A nanobody against ribosomal protein bS6

The target is bS6 from Bacillota, a protein of the small ribosomal subunit. The site spans a face of its strands, with adjoining loops and a helix.

Target sequence: MREYETMYILDPELDEESINGLVDKFKALIEERGGEVKEIDRWGKRRLAYPISHRKEGYYVVMNFSATPSAAQEMERVFKITTGVLRHIIFRKDK

Starting nanobody: QVQLQESGGGLVQAGGSLRLSCAAAGRLSDNIIFGWFRQAPGKEREFVGTMKWSTGGTYYADSVKGRFIISRDNAKNTVYLQMNSLKPEDTAVYYCAAMDFSKSSPEVPAYWGQGTQVTVSS

Predicted structure:
């Protein structure tokens, strides 16, 4: 088990229900693989540091969790294929 | 405010290596995330990799994973990009950015360097 922090950016045009569903999806993905989600912090809509697909804003979520490397890799794979996820970063915290 | 200065760019043969430096002047808070980006002529700016300043944690774009290594020297307030096994498609202007991720701010301020040219010849 390793400690991770992920920051992912959601399409700001999604309604609240869709945002909640995506956040729950990624939390469940980690927990179903034996991980523990320690904190989810919704930063909300913010201007992007750089444009993504011509968008200048995104809805930022920060999640701190513990998981196996394979569970973190699966979350990364799902981020890449999930409609509405504009960007993701996953940091390993434990050093 | 953070001011950034890139250096270390140049001309290199395919398969070669370069190390870029990004020297930061100003106060670096625990909220700073450094990023390396690149832009080839006629293309959009592309994410390369990132480092959280407080922990040293890194994350890389798939196109550079295993070839590029981001490191830091805390005493010099400097972030490095070690680029190995360079390919012609790595040719671009490389930019360093410092992004201040404060929960209390409605914006993510980004401070950019001027860029350094990397040219990889085949």
């Amino acid at each position: 088990m390793r400690e991770y922090e992920t920051m992912y950016i959601l399409d700001p045009e999604l309604d609240e229900e869709s945002i909640n569903g995506l956040v729950d999806k990624f939390k469940a993905l980690i927990e179903e693989r034996g991980g523990e989600v320690k904190e989810i912090d919704r930063w909300g809509k913010r201007r992007l540091a750089y444009p993504i697909s011509h968008r200048k804003e995104g809805y930022y979520v920060v999640m701190n969790f513990s998981a196996t490397p394979s569970a973190a890799q699966e979350m990364e794979r799902v981020f890449k294929i999930t409609t509405g996820v504009l960007r993701h970063i996953i940091f390993r915290k434990d050093k | 405010q953070v001011q950034l200065q890139e250096s270390g760019g140049g001309l290199v043969q395919a398969g070669g290596s370069l190390r870029l430096s990004c020297a930061a002047a100003g106060r670096l808070s625990d909220n700073i995330i450094f990023g390396w980006f690149r832009q080839a002529p006629g293309k959009e700016r592309e994410f390369v990799g990132t480092m959280k300043w407080s922990t040293g944690g890194t994350y890389y774009a798939d196109s550079v994973k295993g070839r590029f290594i981001i490191s830091r020297d805390n005493a010099k307030n400097t972030v490095y990009l070690q680029m190995n096994s360079l390919k012609p498609e790595d040719t671009a202007v490389y930019y360093c950015a410092a992004m201040d991720f404060s929960k209390s701010s409605p914006e993510v301020p980004a401070y950019w360097g001027q860029g350094t040219q990397v040219t990889v010849s085949s």

Every structure and outcome here is computed, and nothing has been measured. Numbering runs sequentially along each chain, without an antibody scheme. Mutations are always in the nanobody, and each round is compared with the working design, the best so far.

Round 1. Problem: Would leucine in place of Ile33 and isoleucine in place of Val108 mature affinity? Solution: Yes, predicted affinity improves, and both carry forward. Position 33 still meets target Phe91. Ile108 keeps valine's contact with target Arg46, reaches Tyr60 and adds a backbone hydrogen bond to Arg47. The extra reach may help, though a salt bridge and a hydrogen bond disappear elsewhere.

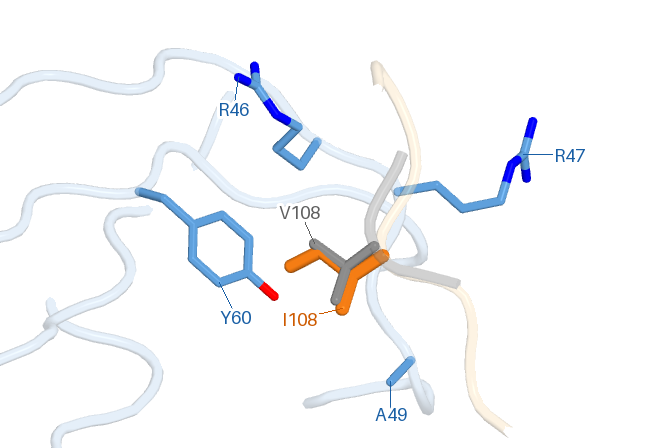
Val108 to isoleucine near Arg46, Arg47 and Tyr60, with old side chains gray, new ones orange and target residues blue. Dashes in these pictures mark polar contacts in a single prediction; the text follows the consensus of the predictions, so the two can differ.

Round 2. Problem: Does binding get better or worse with arginine in place of Tyr59, tyrosine in place of Phe101 and serine in place of Ile108? Solution: Much worse, the prediction says, and no reliable pose emerges. Tyr59, in CDR2, had hydrogen-bonded to target Glu76 and His88 and covered Ile89 through Phe91. Phe101, in CDR3, had rested against target Met7, Trp43 and Tyr60. Any of the mutations could be responsible.

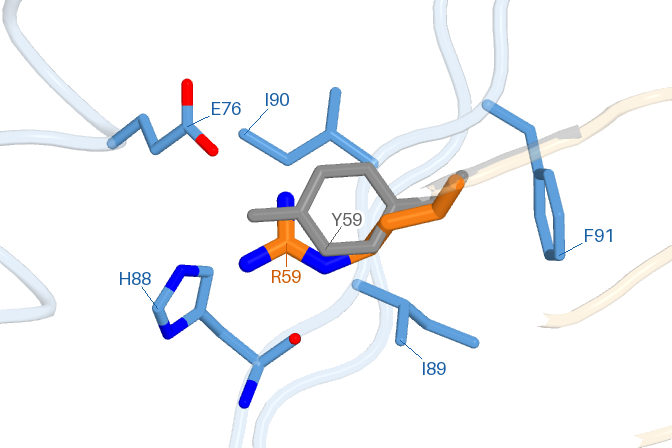
Tyr59 to arginine, laid onto the earlier pose, near Glu76, His88 and Phe91.

Round 3. Problem: How would the binder fare with asparagine in place of Pro106 and valine in place of Ile108? Solution: It is predicted to do far worse. Both positions lose their backbone hydrogen bonds to target Arg47 and now only graze the target. Proline's rigidity may have helped shape this stretch of CDR3.

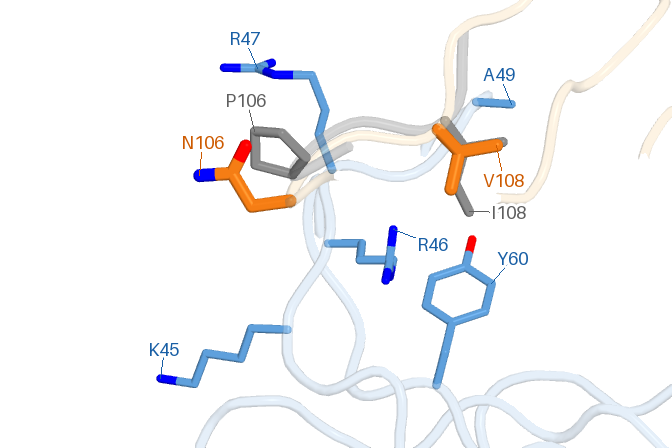
Pro106 to asparagine and Ile108 to valine near Arg46, Arg47 and Tyr60.

Round 4. Problem: Would proline in place of Ser102 and valine in place of Ile108 raise affinity? Solution: No, predicted affinity stays flat. Pro102 gains a backbone hydrogen bond to target Arg46, while Val108 lets go of Tyr60 and Arg47. Valine is tolerable here, which casts suspicion on Asn106 in round 3.

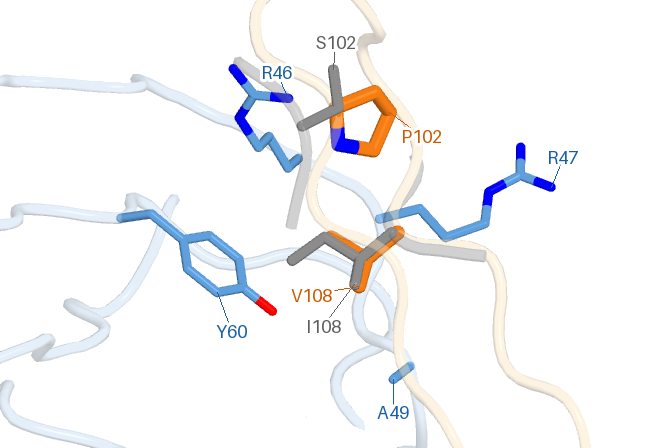
Ser102 to proline and Ile108 to valine near Arg46, Arg47 and Tyr60.

Round 5. Problem: Is binding better or worse with serine in place of both Glu107 and Ile108? Solution: Much worse, by prediction. The pose shifts, Glu107's salt bridge to target Arg47 goes, and so does Pro106's backbone bond. Two small polar side chains probably offer too little surface to hold the loop against the target.

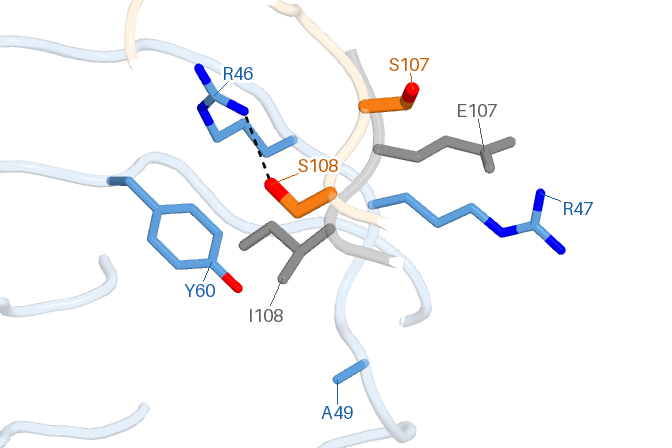
Glu107 and Ile108 to serine near Arg46, Arg47 and Tyr60.

Round 6. Problem: How would valine in place of Ile108 and glutamate in place of Ala110 compare? Solution: Predicted binding falls sharply, leaving the placement uncertain. Ala110 had nestled against target Ala49. Since Val108 is tolerated in round 4, the likelier cause is a large, charged side chain in that spot.

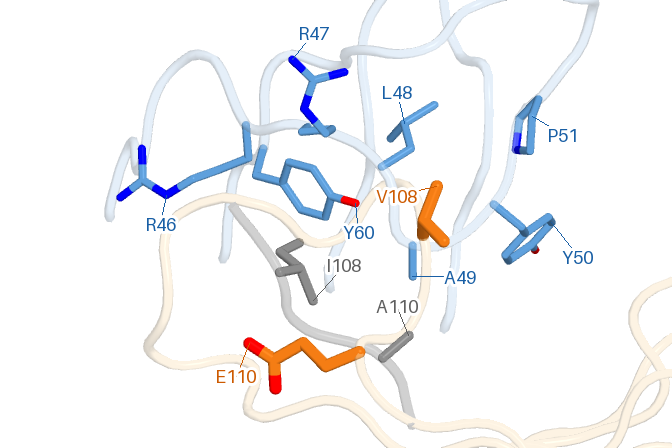
Ile108 to valine and Ala110 to glutamate, laid onto the earlier pose, near Arg46, Ala49 and Tyr50.

Round 7. Problem: Would lysine in place of Thr58, glutamine in place of Tyr59 and methionine in place of Phe101 mature affinity? Solution: No, predicted affinity erodes badly, with no dependable pose. Thr58 had only brushed the target, so losing the broad contacts of two aromatic rings is the more plausible explanation.

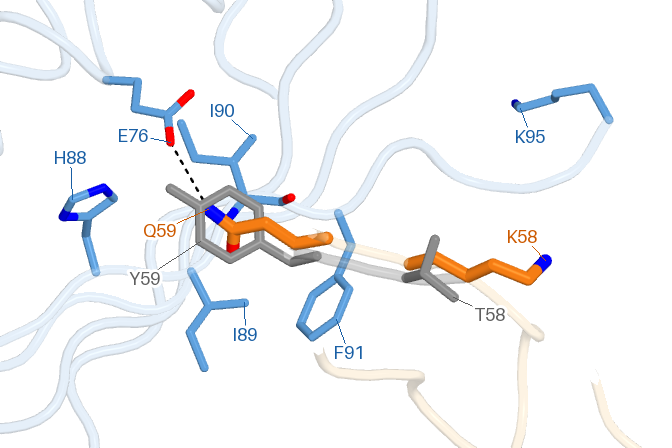
Thr58 to lysine and Tyr59 to glutamine near Glu76, His88 and Phe91.

Round 8. Problem: Which way does binding move with aspartate in place of Ser102 and lysine in place of Ser105? Solution: It is predicted to improve, and both join the working design. Position 102 remains at the fringe of target Trp43, and position 105 keeps its backbone hydrogen bond to Arg46. These contacts do not explain the gain.

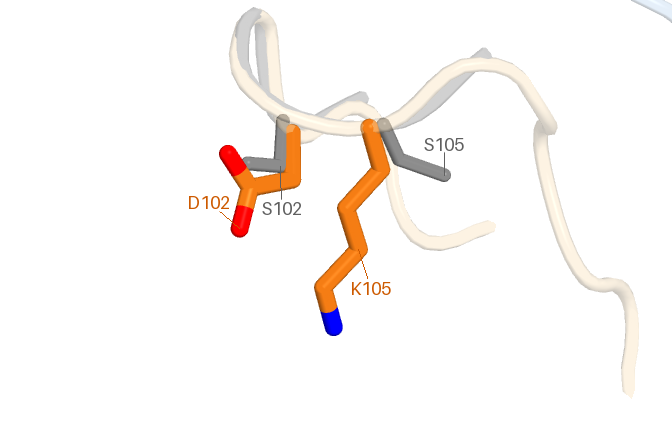
Ser102 to aspartate and Ser105 to lysine, with no target residue close enough to draw.

Round 9. Problem: How would the binder fare with isoleucine in place of Thr58, arginine in place of Glu107 and leucine in place of Ile108? Solution: Likely on par, as modelled. Arg107 still lies against target Arg47, although like charges replace the salt bridge. Leu108 keeps Arg46 and Tyr60 but loses the backbone bond. Position 58 stays peripheral, and Phe101 picks up target Ala49. The salt bridge appears dispensable.

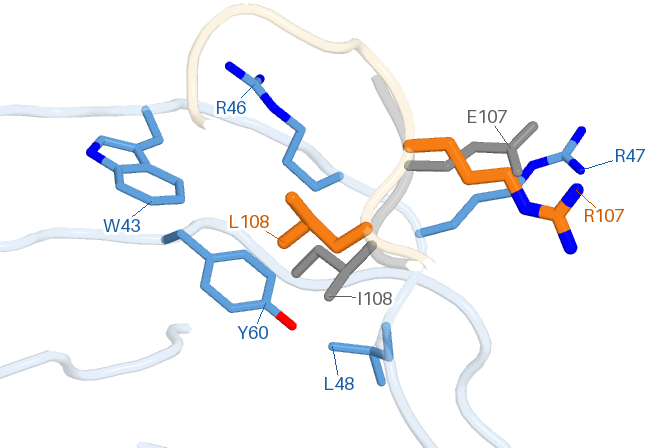
Glu107 to arginine and Ile108 to leucine near Arg46, Arg47 and Tyr60.

Round 10. Problem: Would glutamate in place of Thr50, aspartate in place of Gly57 and arginine in place of Lys105 strengthen binding? Solution: No, computed affinity drops steeply and the pose is unresolved. Thr50 had sat against target Ile89 and Phe91, Gly57 had skimmed Phe91, and Lys105 had bonded through its backbone. Burying glutamate against that greasy patch may be costly, though no mutation is isolated.

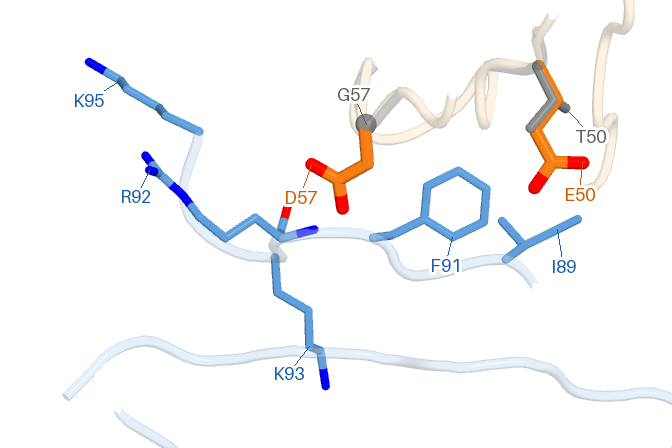
Thr50 to glutamate and Gly57 to aspartate, laid onto the earlier pose, near Ile89 and Phe91.

Round 11. Problem: Does binding gain or lose with methionine in place of Tyr59 and tyrosine in place of Asp102? Solution: It is predicted to lose heavily, with no trustworthy pose. Position 102 had made little contact, whereas methionine lacks both the ring and the hydroxyl that Tyr59 offered around target Glu76 and His88. That probably matters more.

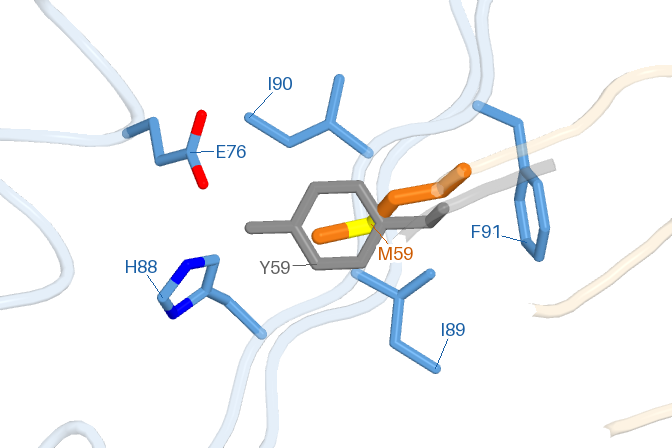
Tyr59 to methionine near Glu76, His88 and Ile89.

Round 12. Problem: Where would valine in place of Ile108 and glutamate in place of Pro109 leave the binder? Solution: About level, by prediction. Val108 retains only target Tyr60, and the binder's Thr50 slips off Ile89. Position 109 has no lasting contact before or after, which may be why it accepts a charge.

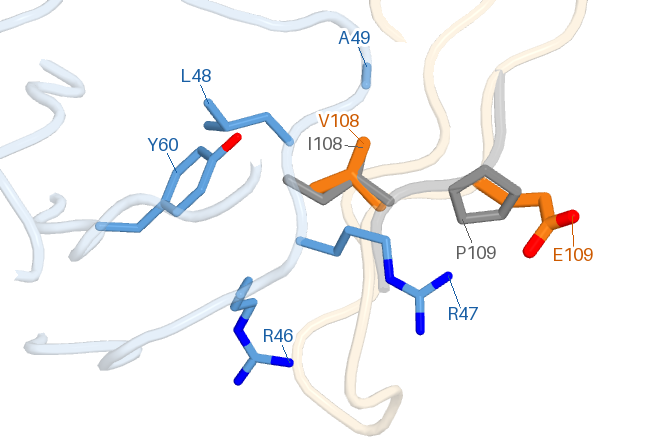
Ile108 to valine and Pro109 to glutamate near Arg46, Arg47 and Tyr60.

Round 13. Problem: Would arginine in place of Lys52, valine in place of Thr58 and aspartate in place of Glu107 mature affinity? Solution: No, modelled affinity holds steady. Arg52 preserves lysine's salt bridge to target Glu5 and its contact with Phe91. Val58 stays marginal, and the shorter Asp107 touches Arg47 without a salt bridge.

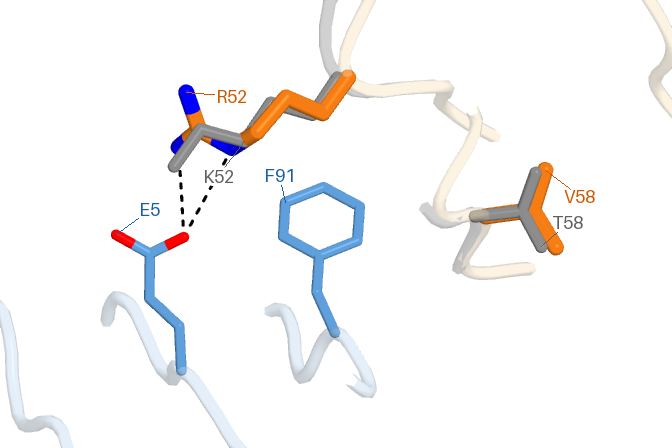
Lys52 to arginine and Thr58 to valine near Glu5 and Phe91.

Round 14. Problem: Is binding better or worse with valine in place of Thr58 and tryptophan in place of Pro106? Solution: Most likely neither, the model suggests. Val58 changes little. Trp106 keeps the backbone bond to target Arg47 and spreads over Lys45, Arg46, Arg47 and Glu57 for no net gain. Proline is therefore not essential, and keeping that bond may count for more than rigidity.

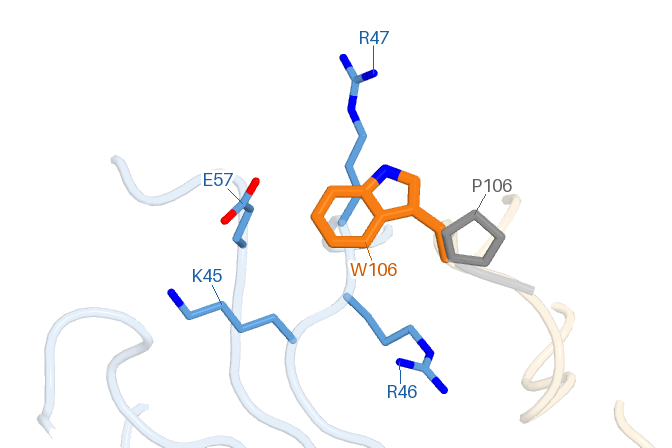
Pro106 to tryptophan near Lys45, Arg46, Arg47 and Glu57.

Round 15. Problem: How would the binder fare with isoleucine in place of Leu33, aspartate in place of Gly57 and valine in place of Glu107? Solution: Better, according to the prediction, and all three carry forward. The restored Ile33 still meets target Phe91, and Asp57 now presses against that ring too. Val107 gives up the salt bridge but stays against Arg47, whose long hydrocarbon stem can suit a nonpolar neighbor. The credit cannot be divided.

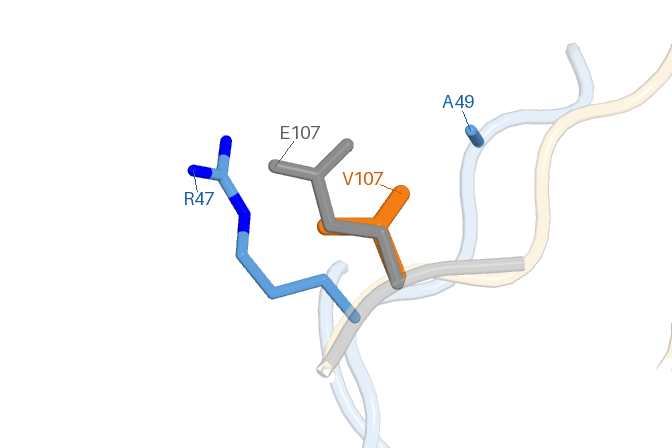
Glu107 to valine near Arg47 and Ala49.

Round 16. Problem: Would tyrosine in place of Phe101 and methionine in place of Ala110 improve affinity? Solution: No, predicted affinity collapses and no pose is convincing. Tyrosine brings a hydroxyl to the nonpolar patch at target Met7, Trp43 and Tyr60, and methionine brings bulk beside Ala49. Either may fit poorly.

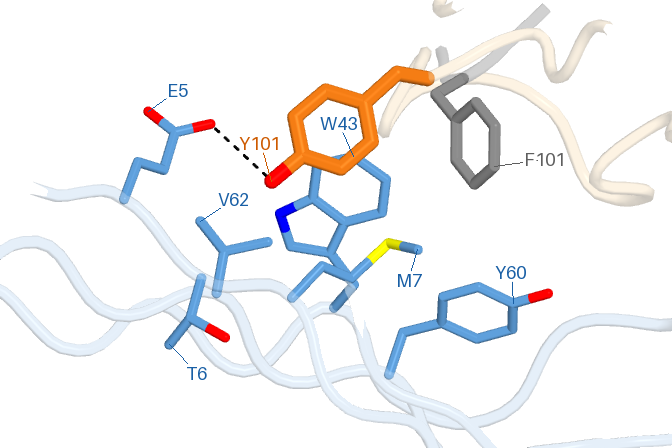
Phe101 to tyrosine near Met7, Trp43 and Tyr60.

Round 17. Problem: Does binding get better or worse with asparagine in place of Tyr59 and tryptophan in place of Lys103? Solution: Far worse in the model, without a credible pose. Asparagine is probably too short to replace Tyr59's contacts. Lys103 had lain along target Trp43 and formed a salt bridge with Asp41, which tryptophan cannot do.

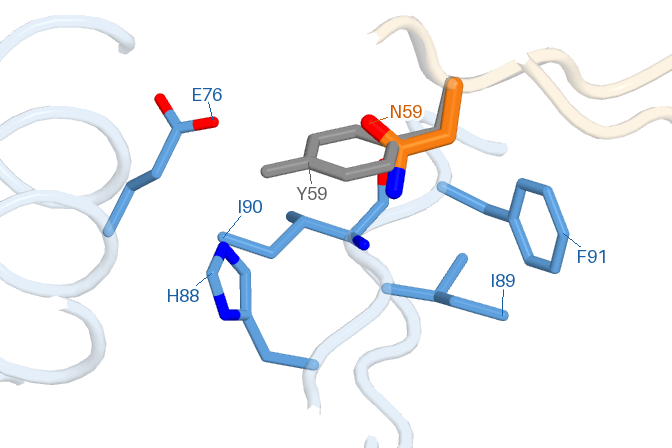
Tyr59 to asparagine, laid onto the earlier pose, near Glu76, His88 and Phe91.

The overall best is the round 15 design, with a confidently modelled interface and far better predicted binding than the start. It differs from the start at Asp57, Asp102, Lys105, Val107 and Ile108.

Final sequence: QVQLQESGGGLVQAGGSLRLSCAAAGRLSDNIIFGWFRQAPGKEREFVGTMKWSTGDTYYADSVKGRFIISRDNAKNTVYLQMNSLKPEDTAVYYCAAMDFDKSKPVIPAYWGQGTQVTVSS

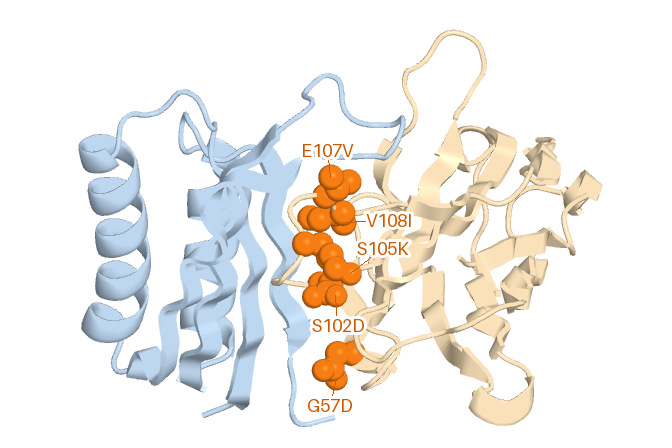
The final complex, target pale blue and binder pale orange, with side chains that differ from the start as orange spheres.

What does bS6 want from a binder? The predictions favor tyrosine at 59 against target Glu76 and His88 through Phe91, and phenylalanine at 101 against Met7, Trp43 and Tyr60. Every variant replacing either fares far worse, though always alongside other mutations. They also favor lysine or arginine at 52 for target Glu5, lysine at 103 for Asp41, and isoleucine or leucine at 33 for Phe91.

Along target Arg46 and Arg47, the predictions favor backbone hydrogen bonds from CDR3 and a branched hydrophobic residue at 108, with no need for an acid at 107. Positions 58, 102 and 109 appear more forgiving. The likely things to avoid are a charge at 50, asparagine at 106, paired serines at 107 and 108, and a bulky side chain at 110.